# Mutating a nanobody against CSA

The target is ERCC excision repair 8, the CSA ubiquitin ligase complex subunit.

Target sequence: MFTSSSFDKTLKVWDTNTLQAADVFNFEETVYSHHMSPAATKHCLVAVGTRGPKVQLCDLKSGSCSHILQGHRQEILAVSWSPRYDYILATASADSRVKLWDVRRASGCLLTLDQHNGKKSQAVESANTAHNGKVNGLCFTSDGLHLLTVGTDNRMRLWNSSSGDNTLMRRMGFRS

Starting nanobody binder, numbered sequentially: EVQLVESGGGLVQAGGSLRLSCVASGITISNAFLAWYRQPPGNERDWVATIFDDRTFYADSVKGRFTVSRDNAKNTLYLQMNSLEPEDTATYYCWDVTRGIWGQGTLVTVSS

Predicted starting complex, target first:
Amino acid sequence: MFTSSSFDKTLKVWDTNTLQAADVFNFEETVYSHHMSPAATKHCLVAVGTRGPKVQLCDLKSGSCSHILQGHRQEILAVSWSPRYDYILATASADSRVKLWDVRRASGCLLTLDQHNGKKSQAVESANTAHNGKVNGLCFTSDGLHLLTVGTDNRMRLWNSSSGDNTLMRRMGFRS
Amino acid sequence: EVQLVESGGGLVQAGGSLRLSCVASGITISNAFLAWYRQPPGNERDWVATIFDDRTFYADSVKGRFTVSRDNAKNTLYLQMNSLEPEDTATYYCWDVTRGIWGQGTLVTVSS
């Protein structure tokens, strides 16, 4: 099984053996990103980010996209499942925020990444933001211990996927 | 141990192209989390591009003009730079994100 999306506001799920669409999901907005659950996980969810602020979870077993993660304020530009923990999802948005979710929990959101690592002296508008601009790319490292994000602020940042701490500054070694 | 050696810098006219190389030793580049950074004269190092698990990411300022790639047989990371502008003048560095190891850099000068 693999997935594709298009400008026609659809997500198509393909049978790998027949190369025919096994399912088609329709959305109210353009699909910007999607990620099928890793093959070794206990679920068959496809996370979907659209031009709207909601993250939708489409269950391939039920055919339903009724499970929605709310919390972002603008379009969802990237989504990624953790390769390490079955139900952990990362989402990135034009609202400058990156959120980690446990999709089994009622509230859902575990944390919002903060480029300032919780320092209270920062301007209110940049609090709990990952970038000074849209966050248009993210992925986990293959061991699932770190999350990479990129933004329209011309920055790449690396985050501890458990604590949410921005850790890239120490690794850059500006005094080398 | 682990070393990254950049080359391919030089003087080029605006609108021109260069390809930078970063030869790695002590690591297998196909498994490495690698990035290009640049340091304009008198400024901090700025992120340029990253390659990880065949995913590529670019700073908006270079998107569409620069391409990061690797050749696993040569254990080499490349940065193809097209449509160069004077603002691209900088020392370019290859960086192993996981190990925190920098190369020594290669100077690119873009004349108007």
């Amino acid at each position: 099984m693999f997935t594709s999306s298009s400008f026609d506001k659809t997500l198509k799920v393909w049978d790998t053996n027949t190369l025919q669409a096994a399912d088609v999901f329709n959305f109210e907005e353009t699909v910007y990103s999607h990620h099928m659950s890793p093959a070794a996980t206990k679920h068959c969810l496809v996370a979907v980010g659209t031009r709207g602020p909601k993250v939708q979870l489409c269950d391939l077993k039920s055919g339903s996209c009724s499970h929605i993660l709310q919390g972002h304020r603008q379009e969802i530009l990237a989504v990624s499942w953790s390769p390490r923990y079955d139900y952990i999802l990362a989402t990135a948005s034009a609202d400058s925020r990156v959120k980690l979710w446990d999709v089994r929990r009622a509230s859902g959101c575990l944390l919002t990444l903060d480029q300032h690592n919780g320092k209270k002296s920062q301007a209110v508008e940049s609090a709990n933001t990952a970038h000074n601009g849209k966050v248009n790319g993210l992925c986990f490292t293959s061991d699932g211990l770190h999350l990479l994000t990129v933004g329209t602020d011309n920055r790449m940042r690396l985050w501890n996927s458990s604590s949410g701490d921005n850790t890239l500054m120490r690794r850059m070694g500006f005094r080398s | 141990e682990v070393q990254l050696v950049e080359s391919g810098g030089g003087l080029v006219q605006a609108g021109g192209s260069l390809r930078l190389s970063c030869v790695a030793s002590g690591i297998t580049i196909s498994n490495a989390f690698l990035a290009w950074y640049r340091q304009p004269p008198g400024n901090e190092r700025d992120w340029v591009a990253t390659i990880f698990d065949d995913r590529t990411f670019y700073a908006d300022s270079v998107k569409g003009r620069f391409t990061v790639s690797r050749d696993n047989a040569k254990n080499t990371l490349y940065l193809q730079m097209n449509s160069l502008e004077p603002e691209d003048t900088a020392t370019y560095y290859c960086w192993d994100v996981t190990r925190g190891i920098w190369g020594q850099g290669t100077l690119v000068t873009v004349s108007s």

All structures and binding outcomes here are computed predictions, not measurements.

## Round 1: F33L/R55F/G100L

Q: Binder F33 (CDR1) packs against target L148 and L158, R55 (CDR2) grazes L138 and C139, and G100 (CDR3) grazes R171. True or false: F33L/R55F/G100L costs predicted binding.

A: False; predicted binding is about the same, and the starting design remains the template. L33 keeps the phenylalanine's partners, suggesting that leucine suffices there. F55 and L100 settle against target C139 and R171.

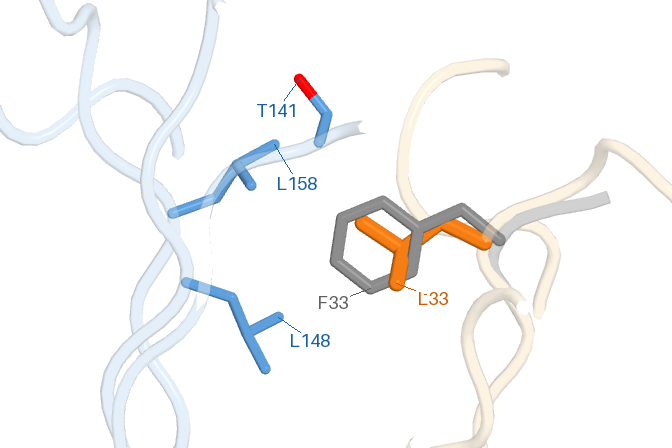
F33L beside target T141, L148 and L158, with the old side chain gray, the new one orange and target residues blue. Throughout, dashed lines are the polar contacts of just the one model drawn; the text counts only contacts that most of the models share.

## Round 2: R55L/W95L/T98R

Q: Binder R55 skims target L138 and C139. In CDR3, W95 contacts target L168, R171 and M172, while T98 brushes R171. How does R55L/W95L/T98R alter the modelled interaction?

A: It is greatly diminished, so the template stays. No reliable pose emerges. Losing the broad tryptophan ring or placing arginine near target R171 could be responsible.

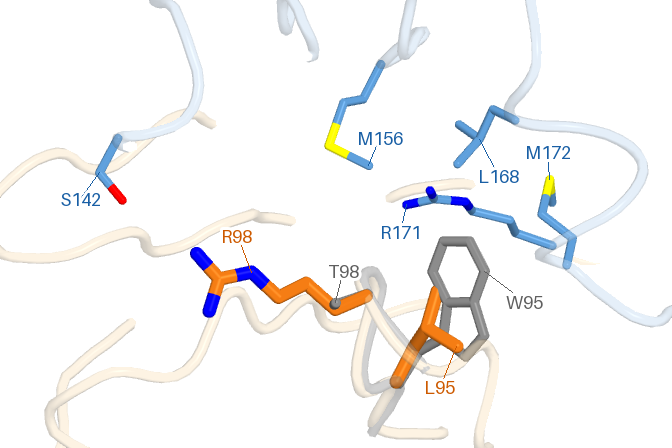
T98R and W95L laid onto the template's pose, near target L168, R171 and M172.

## Round 3: R55S/F57M/A59L

Q: In CDR2, R55 grazes target L138 and C139, F57 covers C139, L148 and V150, and A59 meets N154. Does R55S/F57M/A59L raise, lower or preserve predicted binding?

A: It lowers it sharply, and the template stands. S55 has no stable partner, M57 trades target C139 for G137, and L59 still meets N154. The pose shifts and binder D60 loses its backbone hydrogen bond to target N154, perhaps because leucine crowds that spot.

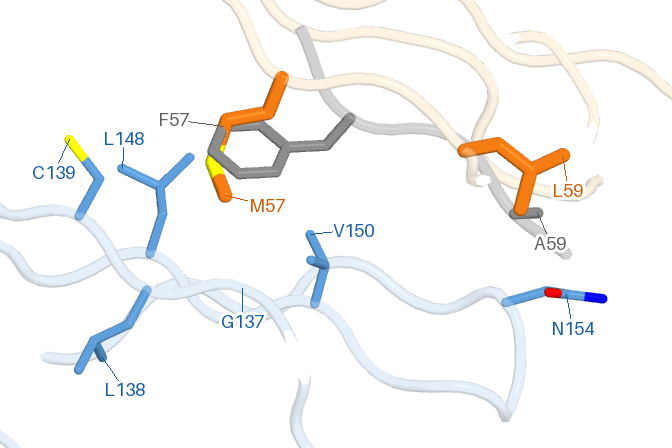
F57M and A59L with target G137, C139, L148, V150 and N154.

## Round 4: F52M/F57M/T98G

Q: Binder F52 (CDR2) rests on target C139 and T141, F57 on C139, L148 and V150, and T98 lightly on R171. Should F52M/F57M/T98G go forward?

A: No; it is predicted to undermine binding. Both methionines keep the old partners, G98 forms a backbone hydrogen bond to target R171, and binder D46 gains a salt bridge to target R155. The contacts do not explain the decline, though flexible chains may pack less firmly than rings.

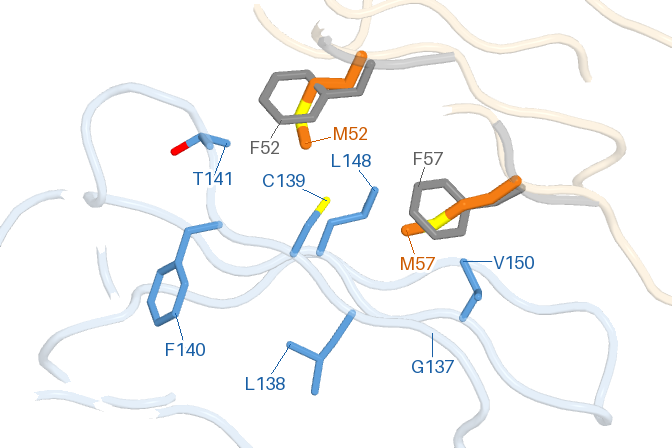
F57M and F52M with target C139, T141, L148 and V150.

## Round 5: R55F/A59F/G100R

Q: Binder A59 touches target N154, R55 skims L138 and C139, and G100 skims R171. True or false: R55F/A59F/G100R weakens predicted binding.

A: True, severely, and the template is kept. The model finds no dependable pose. R55F was tolerated in round 1, so suspicion falls on bulk at 59 or repulsion between R100 and target R171.

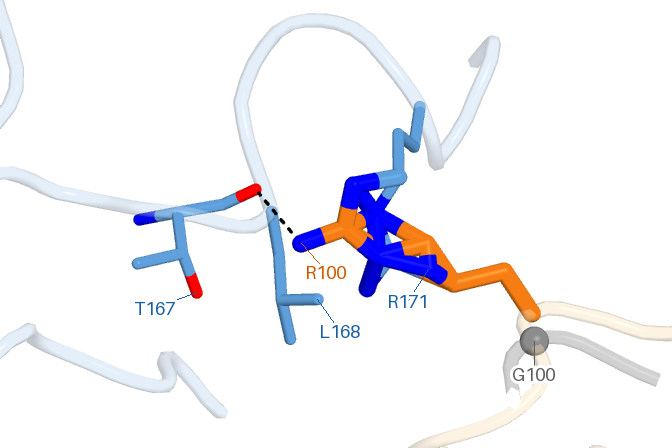
G100R near target T167, L168 and R171.

## Round 6: T50N/F52I/R55L

Q: In CDR2, T50 lies against target M156, F52 against C139 and T141, and R55 loosely by L138 and C139. What does T50N/F52I/R55L do to the modelled interaction?

A: It is much diminished, leaving the template in place. The pose is uncertain. Asparagine may suit the methionine poorly, or isoleucine may fail to replace the ring.

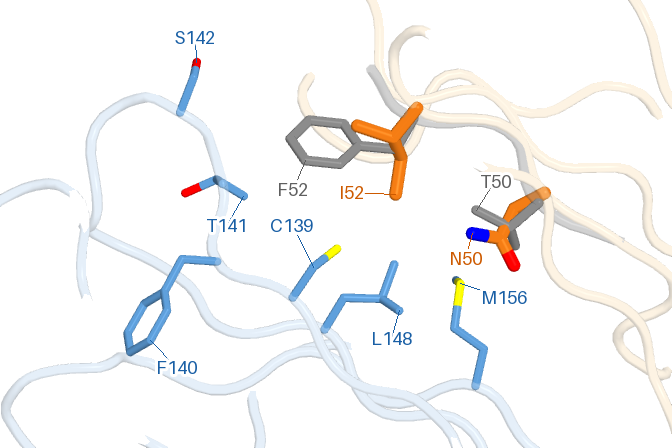
F52I and T50N laid onto the template's pose, near target C139, T141 and M156.

## Round 7: F57L/W95F/G100A

Q: Binder F57 contacts target C139, L148 and V150, W95 contacts L168, R171 and M172, and G100 brushes R171. Consider F57L/W95F/G100A. Does predicted binding rise, fall or hold?

A: It roughly holds, and the template is unchanged. L57 loses target V150, F95 keeps only M172, and A100 meets R171. New salt bridges from binder E44 and D46 to target R155 may offset the reduced packing.

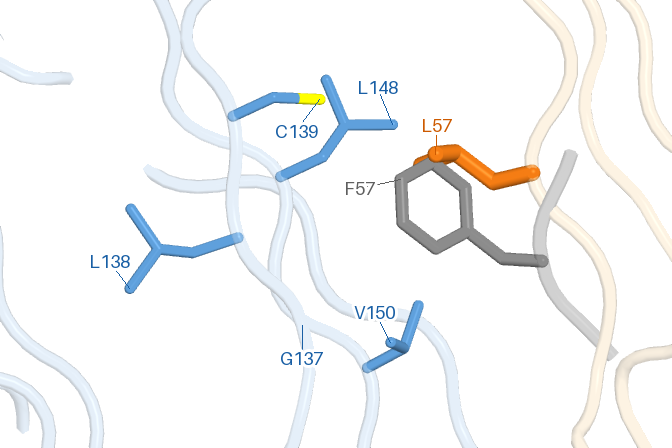
F57L with target C139, L148 and V150.

## Round 8: F52Y

Q: Binder F52 sits against target C139 and T141. Should F52Y go forward?

A: Yes; it is predicted to boost binding, and this design becomes the template. Y52 gives up target C139 but keeps T141 and hydrogen-bonds to S142, including its backbone. The added hydroxyl is the only change, and it probably lets the ring engage this polar loop.

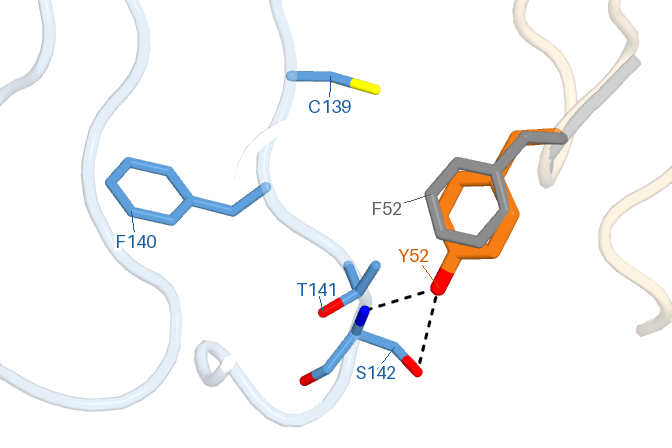
F52Y with target C139, T141 and S142.

## Round 9: F33L/D53Y/G100D

Q: Binder F33 now touches target T141, L148 and L158, D53 (CDR2) has no lasting partner, and G100 grazes R171. True or false: F33L/D53Y/G100D costs predicted binding.

A: False; predicted binding improves, and all three mutations join the template. L33 retains only target L158, Y53 brushes S142, and D100 makes no stable contact. These contacts do not account for the gain, and no single mutation can be credited.

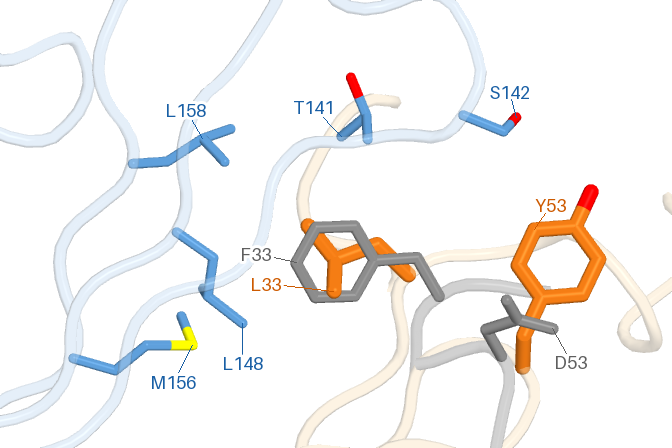
F33L and D53Y with target T141, S142, L148 and L158.

## Round 10: T50G/R55F/T98V

Q: Binder T50 meets target M156, and T98 skims L158. R55 now rests on target C139 and hydrogen-bonds to the L138 backbone. How does T50G/R55F/T98V alter the modelled interaction?

A: It is greatly diminished, and the template stays. G50 loses target M156, F55 keeps C139 without the hydrogen bond, and V98 only grazes T141 and L158. The missing packing and hydrogen bond may both matter.

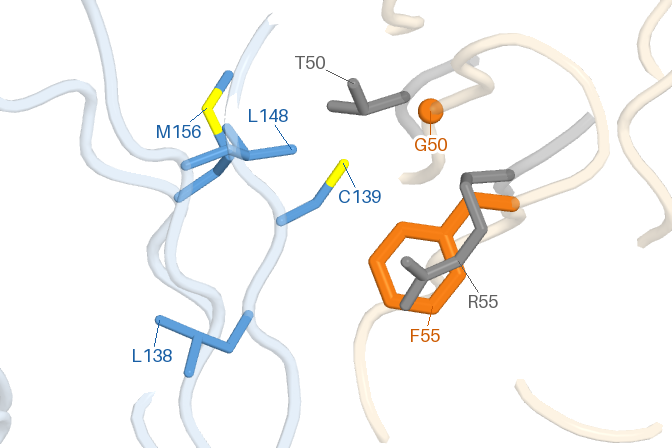
R55F and T50G with target L138, C139 and M156.

## Round 11: I29V/T56K/T98L

Q: Binder I29 (CDR1) and T56 (CDR2) lack stable target contacts, while T98 brushes target L158. Does I29V/T56K/T98L raise, lower or preserve predicted binding?

A: It roughly preserves it, so the template stands. V29 and K56 also lack partners. L98 packs against target H146 and L158, suggesting that extra contact here adds little.

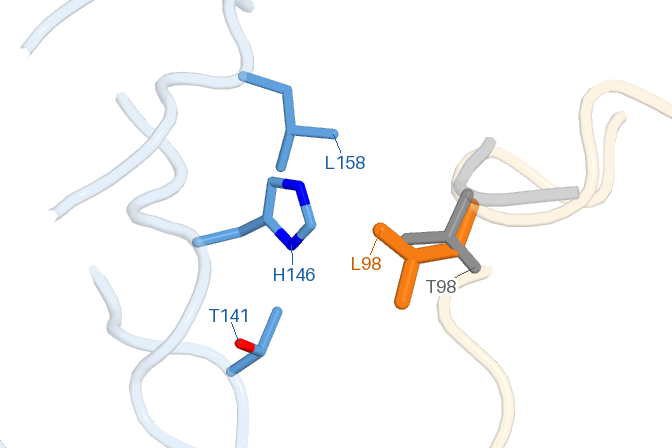
T98L with target T141, H146 and L158.

## Round 12: Y52F/W95N/D100E

Q: Binder Y52 touches target T141 and hydrogen-bonds to S142, W95 rests on L168, and D100 has no regular partner. Should Y52F/W95N/D100E go forward?

A: No; predicted binding falls steeply, with no trustworthy pose. Removing the hydroxyl presumably hurts, but earlier F52 designs docked well. Polar asparagine beside target L168 is therefore another suspect.

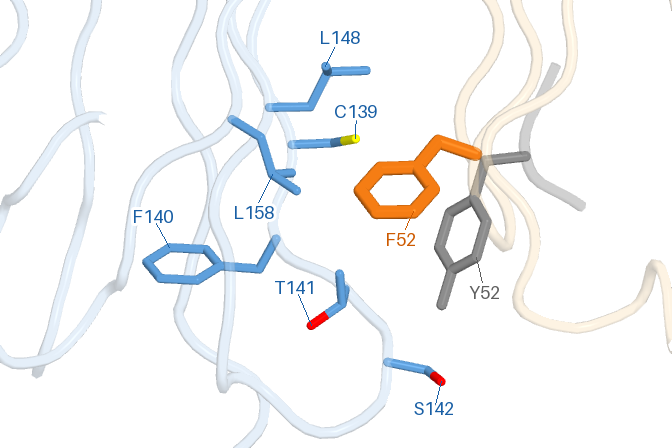
Y52F with target C139, T141 and S142.

## Round 13: T50Y/A59H/D100E

Q: Binder T50 contacts target M156, A59 contacts N154, and D100 has no stable contact. True or false: T50Y/A59H/D100E weakens predicted binding.

A: True, by a wide margin, and the template is kept. No convincing pose appears. Rings may be too large at 50 and 59, and the latter would fit rounds 3 and 5.

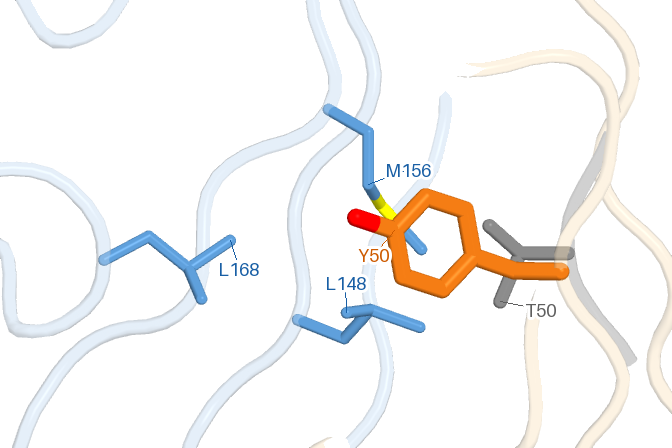
T50Y near target L148, M156 and L168.

## Round 14: F57I

Q: Binder F57 spans target G137, C139, L148 and V150. What does F57I do to the modelled interaction?

A: It is drastically diminished, and the template remains. This mutation alone leaves the pose unresolved. Leucine was tolerated alongside other mutations in round 7, so isoleucine's branching near the backbone may matter as well as the lost ring.

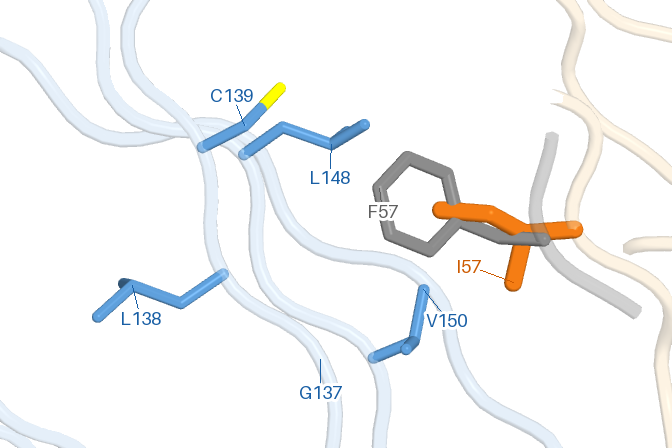
F57I with target G137, C139, L148 and V150.

## Round 15: Y52D/Y53M/F57L

Q: Binder Y52 engages target T141 and S142, Y53 grazes S142, and F57 covers G137, C139, L148 and V150. Consider Y52D/Y53M/F57L. Does predicted binding rise, fall or hold?

A: It falls sharply, and the template stays. D52 still hydrogen-bonds to the target S142 backbone but loses T141, M53 skims S142, and L57 keeps only V150. The salt bridges to target R155 from round 7 reappear, but apparently cannot make up for the lost packing.

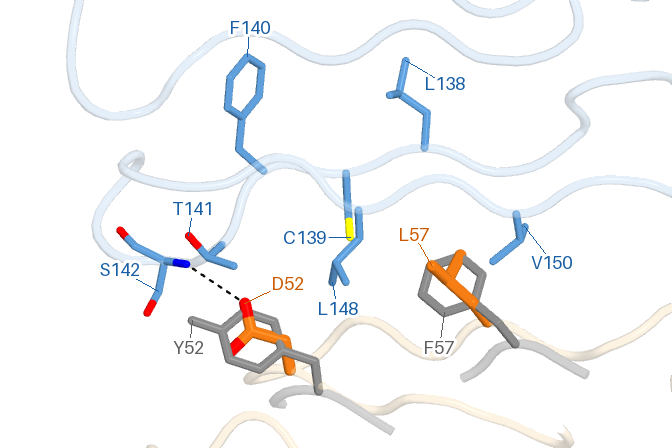
F57L and Y52D with target C139, T141, S142, L148 and V150.

## Round 16: L33M/Y52G/Y53F

Q: Binder L33 touches target L158, Y52 engages T141 and S142, and Y53 brushes S142. Should L33M/Y52G/Y53F go forward?

A: No; it is predicted to undermine binding. In a shifted pose, M33 reaches target C139, T141 and L148, and F53 reaches P83 and F140 through S142. G52 only grazes target C139, and the new packing seems not to replace the tyrosine's ring and hydrogen bonds.

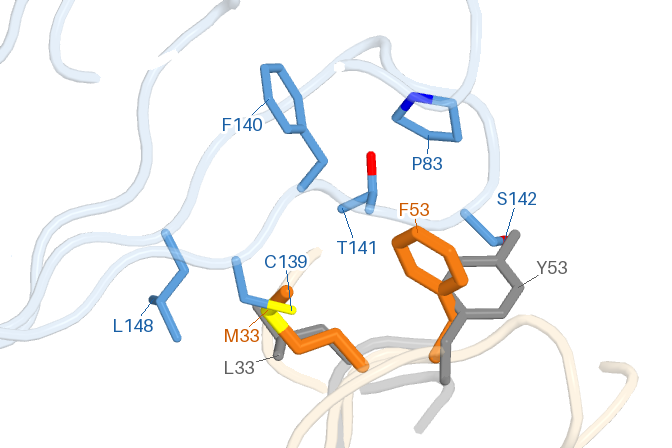
Y53F and L33M near target P83, C139, T141, S142 and L148, with the old binder laid onto the new pose.

## The final design

The best design is the round 9 template, F33L/F52Y/D53Y/G100D. It has a confidently modelled interface and far better predicted binding than the start.

Final sequence: EVQLVESGGGLVQAGGSLRLSCVASGITISNALLAWYRQPPGNERDWVATIYYDRTFYADSVKGRFTVSRDNAKNTLYLQMNSLEPEDTATYYCWDVTRDIWGQGTLVTVSS

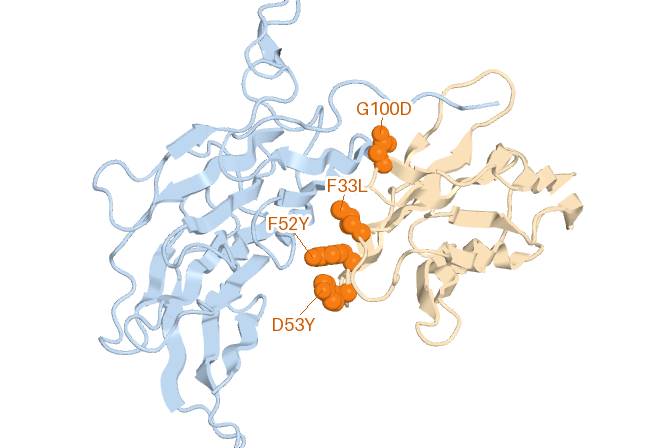
The final complex, with the target pale blue, the binder pale orange and side chains that differ from the start as orange spheres.

## What this target wants

The predictions favor nonpolar cover on the target's strands and hydrogen bonds nearby. The clearest preferences are in binder CDR2: phenylalanine at 57 over target G137, C139, L148 and V150, and tyrosine at 52 against the T141–S142 loop.

Binder framework W47 covers target V150 and N154 through M156, while D60 makes a backbone hydrogen bond to N154. Neither was mutated. Binder R55 bonds to the target L138 backbone, and leucine suffices at 33 against target L158.

Evidence from combined mutations also favors threonine at binder 50, a small residue at 59 and an aromatic at 95. The predictions argue against isoleucine at 57, removing the ring at 52, and bulk at 50 or 59. Extra contacts or salt bridges do not ensure better predicted binding.